An antibody Fv against an anti-sigma-factor antagonist protein

A loop tyrosine, with a ring to pack against and a hydroxyl for hydrogen bonding, stood out in the binding site on this anti-sigma-factor antagonist protein from Gammaproteobacteria. The site also included polar loop residues and helices bearing serines and hydrophobic side chains. All structures and binding outcomes here were computed, and none was tested by experiment.

Target sequence: MGVKTQVNDGVVNIYIKGNFDISCYDDFNRTLNEHLDSASKFVIDLSETTYMDSSALGMLLLLREKTGGNPAKIEFTNVTPEVMNILKVAKFDQLFTIV

Starting Fv: VH: QVQLVQSGAEVKKPGSSVKVSCKASGGSIKYHSISWVRQAPGQGLEYLGEVVPIFDFANYNKKFKGRVTITADKSTSTAYMELSSLRSEDTAVYYCARLRVPSDDTDGGGAYWGQGTMVTVSS VL: DVVMTQSPLSLPVTLGQPASISCRSSQSLVYSNGDSRLNWFQQRPGQSPRRLIYKASNRASGVPDRFSGSGSGTDFTLKISRVEAEDVGVYYCMQDLGLIFTFGQGTKLEIK

Predicted structure:
Amino acid sequence: MGVKTQVNDGVVNIYIKGNFDISCYDDFNRTLNEHLDSASKFVIDLSETTYMDSSALGMLLLLREKTGGNPAKIEFTNVTPEVMNILKVAKFDQLFTIV
Amino acid sequence: QVQLVQSGAEVKKPGSSVKVSCKASGGSIKYHSISWVRQAPGQGLEYLGEVVPIFDFANYNKKFKGRVTITADKSTSTAYMELSSLRSEDTAVYYCARLRVPSDDTDGGGAYWGQGTMVTVSS
Amino acid sequence: DVVMTQSPLSLPVTLGQPASISCRSSQSLVYSNGDSRLNWFQQRPGQSPRRLIYKASNRASGVPDRFSGSGSGTDFTLKISRVEAEDVGVYYCMQDLGLIFTFGQGTKLEIK
């Protein structure tokens, strides 16, 4: 499975393995809906993400919208150089906290 | 079987705008990126950008520097491309297409292209 | 911008003979998982393009076995093992590594 979730002390950790594209949508959206009201923070781990496209960027914007646009609610971690480049080209480093 | 059907040919004057539609039949565009590609007469293919309808997210080739706007209406399964400040070099056939390949290969690598819309820009 | 360069630009071929088209990118198309993000499209005269190959070597659904793709990194090849009359048209490579796709100039395949 490409989307894996772990919850620790109200922090929802989402791991994306392999391709981050539209095939992740159902799992990604379900995770958001299941945890949105209870989560203090979503942490997106992209260390095993080998590809991402415009659908992935769209899913991240959906997460931002559902969390009220609060940058403290979303953190990206373990971002590879390839993924960082895509995020910067889309100017997502201006919208999100990337650790 | 999904088919992309585009709006008809247009003749435009320099400085005006054109909006081309791309309607899916036999299926929905909700979950699929819709790309726009153009081809000037006798020339190669040039990518304009894409929209991902479920997210209302569009991504553009910087070459067009704000002249192109790509949108989608999920309820009518229709994508749109608008090109403003038209010039004679914008004369081309404009295609919509599903170009991105999903990671799970559910489409078998298929690309679905509209029939093309000829846009002629002349005074 | 990722520049895609095809050769040859014109390719006359005898029916039943093999054909080979080269595509070179200005930067590596390999993602960290080893996939090369390179596509081949065919455009028959008067028609919209169709995809032949994705991820450098995977044939799209419905594409005949005589079409094959190979290569990795920056150098890619489309081969037609035996050219048929219906193969006349223009062939384009396209990279889908980034958010903005870029195409090669096209290779016009003709029957001599």

The prefixes H: and L: mark the antibody's heavy and light chains, and residues without a prefix belong to the target. Numbering is sequential along each chain. The template means the best design so far, initially the starting Fv.

Trial 1. H:Arg100Ile replaced a CDR-H3 arginine that hydrogen-bonded to Tyr51 and lay against Asp53. The variant was predicted to bind better and became the template. Isoleucine only grazed Asp53 and Ser54, so the contacts did not explain the gain.

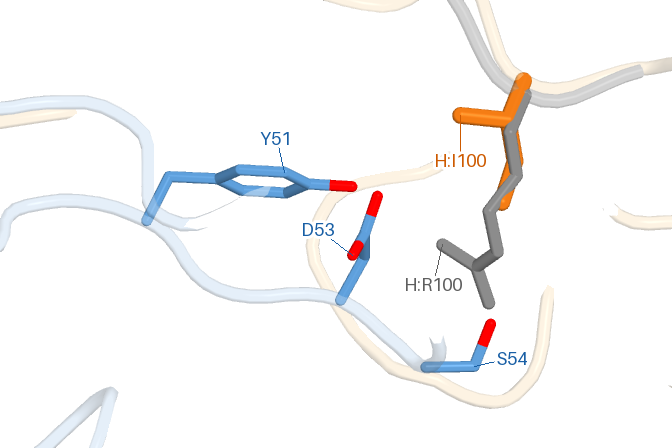
H:Arg100Ile beside Tyr51, Asp53 and Ser54, with the old side chain gray, the new one orange and target residues blue. The close-ups each come from a single predicted structure, whose polar contacts are dashed; some don't hold up in repeat predictions, and the text doesn't count them.

Trial 2. H:Ser103Leu came with L:Tyr31Ser. The CDR-H3 serine had touched Asn19 and hydrogen-bonded to Asp21 and Ser23, while the CDR-L1 tyrosine had rested on Thr50 and Tyr51. The pair worsened modelled binding. Leucine kept the Asn19 contact and a backbone bond to Asp21 but lacked a hydroxyl for the side-chain bonds, and L:Ser31 merely brushed Thr50 and Glu82. Either loss could have been responsible.

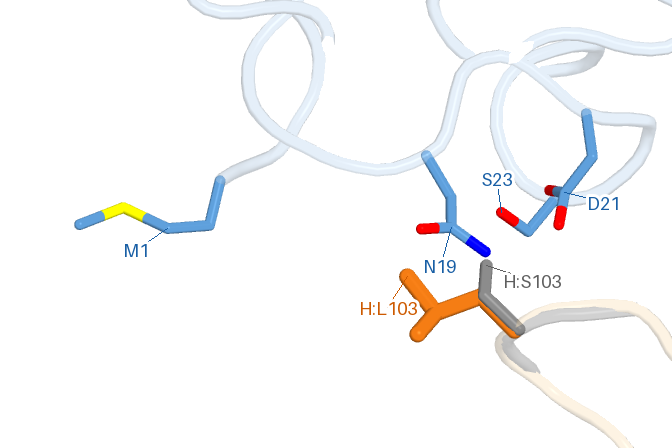
H:Ser103Leu with Asn19, Asp21 and Ser23.

Trial 3. H:Glu50Arg reversed the charge of a CDR-H2 residue that hydrogen-bonded to Ser54, and L:Tyr31Ala removed the ring that met Thr50 and Tyr51. Introducing both lowered predicted binding sharply. The variant could not be placed reliably on the target, leaving its contacts and each substitution's share of the loss unknown.

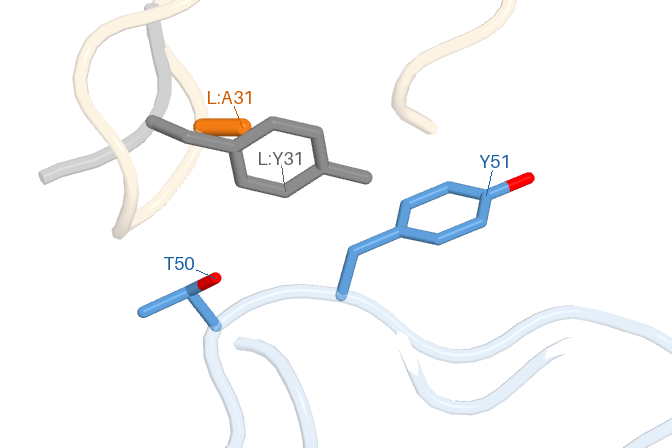
L:Tyr31Ala with Thr50 and Tyr51, the variant superimposed on the template's pose.

Trial 4. H:Pro102His changed a CDR-H3 proline that skimmed Asp21 and Ile22, while L:Leu99Trp enlarged a CDR-L3 leucine seated against Leu57 and Ile86. This variant was expected to bind far worse. Histidine packed against Ile22, and tryptophan reached Asp53, Leu57, Ile86 and Val89, with a hydrogen bond to the Ile86 backbone. The indole's bulk or the loss of proline's rigidity may have outweighed these added contacts.

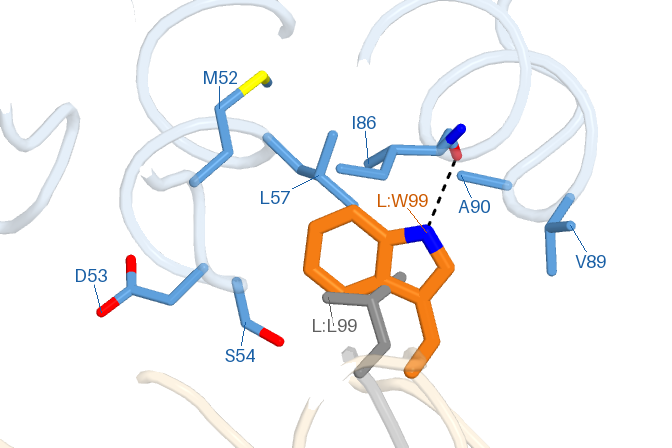
L:Leu99Trp with Asp53, Leu57, Ile86 and Val89.

Trial 5. H:Val52Asn put a polar amide in place of a CDR-H2 valine that leaned on Ser54. The substitution worsened computed binding. Asparagine hydrogen-bonded to Ser55, but H:Phe57 lost contact with Ser54 and L:Leu99 with Ile86. A polar group gives up water on entering an interface, and the new bond probably failed to repay both that cost and the disturbed packing.

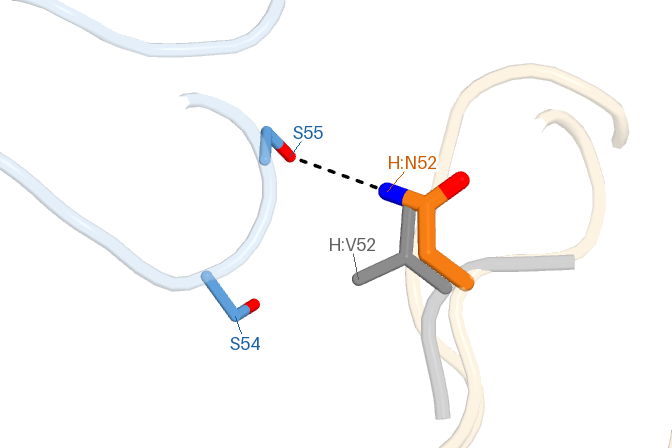
H:Val52Asn beside Ser54 and Ser55.

Trial 6. H:Phe57Arg exchanged a CDR-H2 ring that covered the helical residues Ser54, Leu57, Gly58 and Leu61. Introducing arginine greatly lowered predicted binding. It still reached both leucines, but no longer Ser54 or Gly58. Glycine leaves a shallow hollow on a helix, and a flat, nonpolar ring likely suited this one better than a flexible, charged chain.

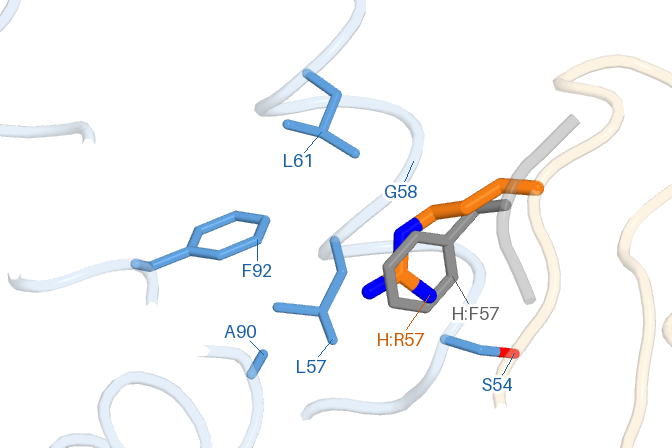
H:Phe57Arg with Ser54, Leu57, Gly58 and Leu61.

Trial 7. H:Val52Lys and H:Pro102Gly replaced the valine against Ser54 and the proline lightly touching Asp21 and Ile22. As modelled, the variant bound far worse. Lysine hydrogen-bonded to Ser54 and Ser55, glycine made no lasting contact, and the neighbouring contacts lost in trial 5 disappeared again. That repetition suggested that polar side chains fitted poorly in place of H:Val52, although a more flexible CDR-H3 may also have contributed.

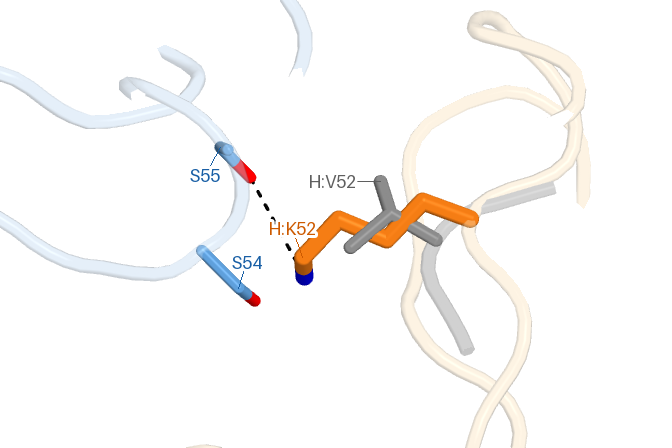
H:Val52Lys beside Ser54 and Ser55.

Trial 8. L:Leu99Tyr changed only the leucine that contacted Leu57 and Ile86. It worsened predicted binding. Tyrosine retained both partners, added Val89 and Ala90, and hydrogen-bonded to the backbone of these last two. As with tryptophan, a richer set of contacts accompanied a poorer result, perhaps because a large aromatic group was hard to accommodate here.

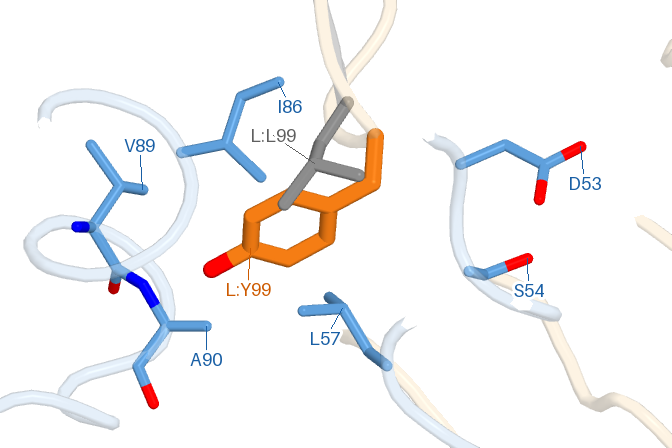
L:Leu99Tyr with Leu57, Ile86, Val89 and Ala90.

Trial 9. L:Leu97Phe altered a CDR-L3 residue that had no consistent contact with the target. Introducing it raised computed binding, and the variant became the template. Phenylalanine did not engage the target either, while L:Tyr31 lost its packing against Thr50 and L:Leu99 against Ile86. An indirect effect on loop shape was possible, but the contacts offered no explanation.

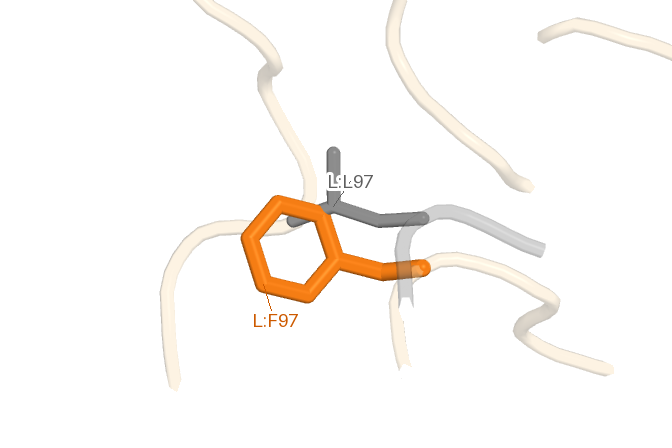
L:Leu97Phe, with no target residue near enough to be drawn.

Trial 10. H:Tyr31Leu replaced the CDR-H1 tyrosine lying against Ile22 and Tyr25. The variant was predicted to bind about the same, so the template kept tyrosine. Leucine met the same partners, and H:Phe55 gained contact with Leu62. Hydrophobic bulk apparently sufficed here, with or without a ring.

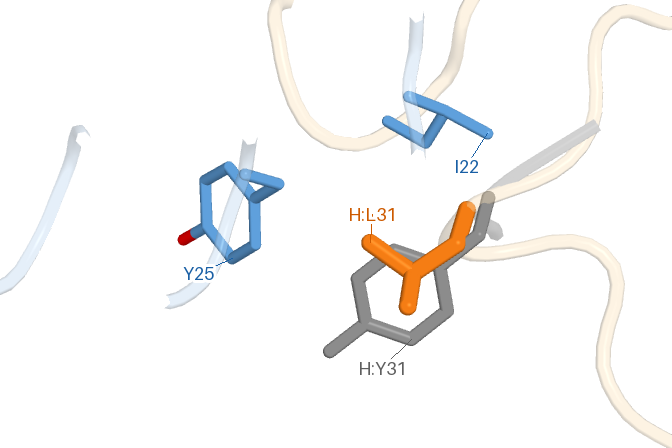
H:Tyr31Leu beside Ile22 and Tyr25.

Trial 11. H:Ile100Arg restored the original arginine, alongside L:Tyr31Leu. The isoleucine had only grazed Tyr51, Asp53 and Ser54, and the light-chain tyrosine had packed against Tyr51 and Glu82. The pair improved modelled binding and was carried into the template. Arginine hydrogen-bonded to Tyr51 and Ser54 and lay against Asp53, while leucine kept the Tyr51 contact. The L:Asp96 backbone gained a hydrogen bond to Tyr51 as L:Arg37 lost one, H:Glu50 settled against Ser54, and L:Leu99 left Ala90. Since removing this arginine had helped in trial 1, its value may have depended on the light chain, or the leucine may have supplied the gain.

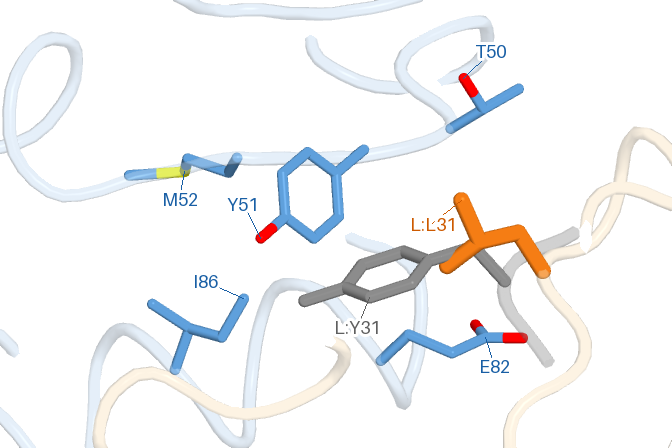
L:Tyr31Leu with Thr50, Tyr51 and Glu82.

Trial 12. L:Arg37Lys shortened a CDR-L1 side chain resting on Tyr51 while preserving its charge. It left predicted binding essentially unchanged and was not retained. Lysine also rested on Tyr51, which gained a hydrogen bond from the L:Phe97 backbone. Arginine's guanidinium group therefore seemed dispensable.

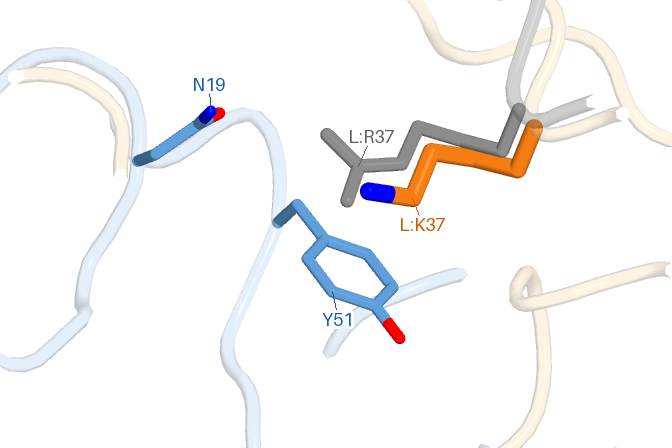
L:Arg37Lys with Asn19 and Tyr51.

Trial 13. L:Leu31Ile and L:Ser32Arg changed adjacent CDR-L1 residues, the first packed against Tyr51 and the second just reaching Thr50 and Glu82. Introducing them left computed binding about level, and the template stood. Isoleucine held Tyr51, while arginine touched Thr50 and Thr80 and hydrogen-bonded to the backbones of Ser47 and Thr49. The L:Phe97 backbone again bonded to Tyr51, but H:Lys65 came near Lys91, and repulsion between them may have offset the additions.

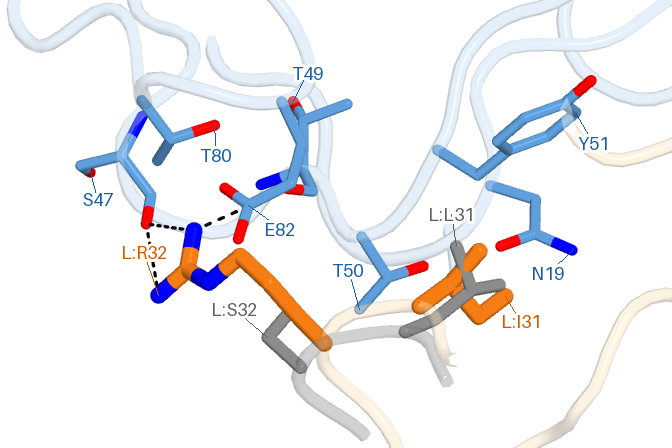
L:Leu31Ile and L:Ser32Arg with Ser47, Thr49, Thr50, Tyr51 and Thr80.

Trial 14. L:Gly98Ala added a methyl group at a CDR-L3 position with no stable target contact. The variant was expected to bind about as well as the template and was not kept. Alanine likewise found no partner, and the loop appeared to tolerate it.

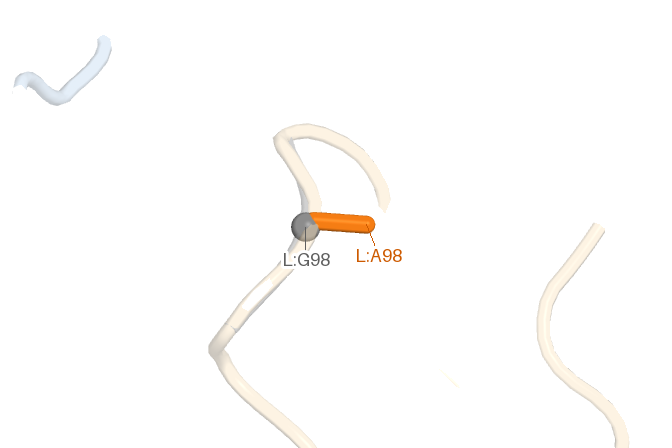
L:Gly98Ala, with no target residue close enough to show.

Trial 15. L:Arg37Leu and L:Asp96Ser removed opposite charges, from the arginine against Tyr51 and from the CDR-L3 aspartate whose backbone hydrogen-bonded to it. Together they left modelled binding much the same, and the template was unchanged. Both interactions survived, joined by the L:Phe97 backbone bond to Tyr51. The likely reason was that neither packing nor a backbone bond required a charged side chain.

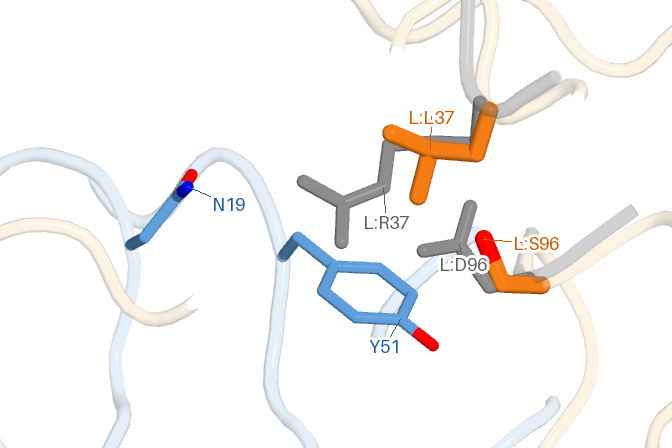
L:Arg37Leu and L:Asp96Ser with Asn19 and Tyr51.

The best design was the template from trial 11, predicted to bind far better than the start, with a confidently modelled interface. Because H:Arg100 had been restored, it differed from the start only by L:Tyr31Leu and L:Leu97Phe.

Final Fv: VH: QVQLVQSGAEVKKPGSSVKVSCKASGGSIKYHSISWVRQAPGQGLEYLGEVVPIFDFANYNKKFKGRVTITADKSTSTAYMELSSLRSEDTAVYYCARLRVPSDDTDGGGAYWGQGTMVTVSS VL: DVVMTQSPLSLPVTLGQPASISCRSSQSLVLSNGDSRLNWFQQRPGQSPRRLIYKASNRASGVPDRFSGSGSGTDFTLKISRVEAEDVGVYYCMQDFGLIFTFGQGTKLEIK

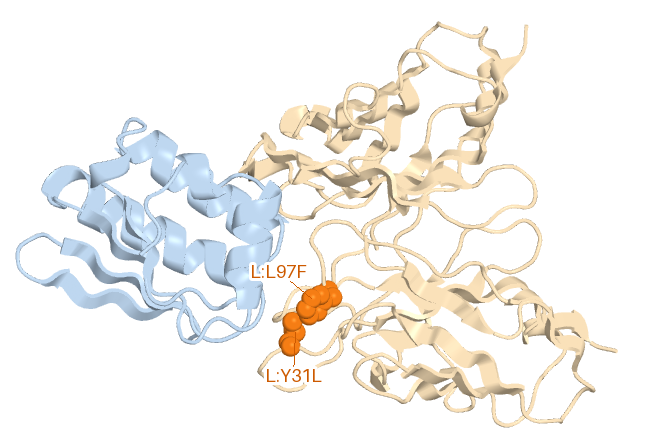
The final complex, with the target pale blue, the binder pale orange and side chains differing from the start as orange spheres.

On the target's helices, the predictions favored nonpolar packing: an aromatic H:Phe57 over Gly58, a compact H:Val52 beside Ser54 and Ser55, and an aliphatic L:Leu99 against Leu57. Tyrosine or leucine served equally at H:31, against Ile22 and Tyr25. H:Phe55 made broad contact, including Ile22, Tyr25, Met59 and Leu62, but was never varied.

Around Tyr51, they favored leucine at L:31 combined with a hydrogen-bonding H:Arg100, and accepted arginine, lysine or, alongside L:Asp96Ser, leucine at L:37. They also preferred phenylalanine at L:97, outside direct contact. The best design kept the hydrogen bonds from H:Glu50 to Ser54 and from H:Ser103 to Asp21, as well as H:Pro102, though these residues were changed only in paired substitutions. The changes to avoid, by these predictions, were polar or charged residues at H:52, arginine at H:57 and large aromatics at L:99, even where they added hydrogen bonds.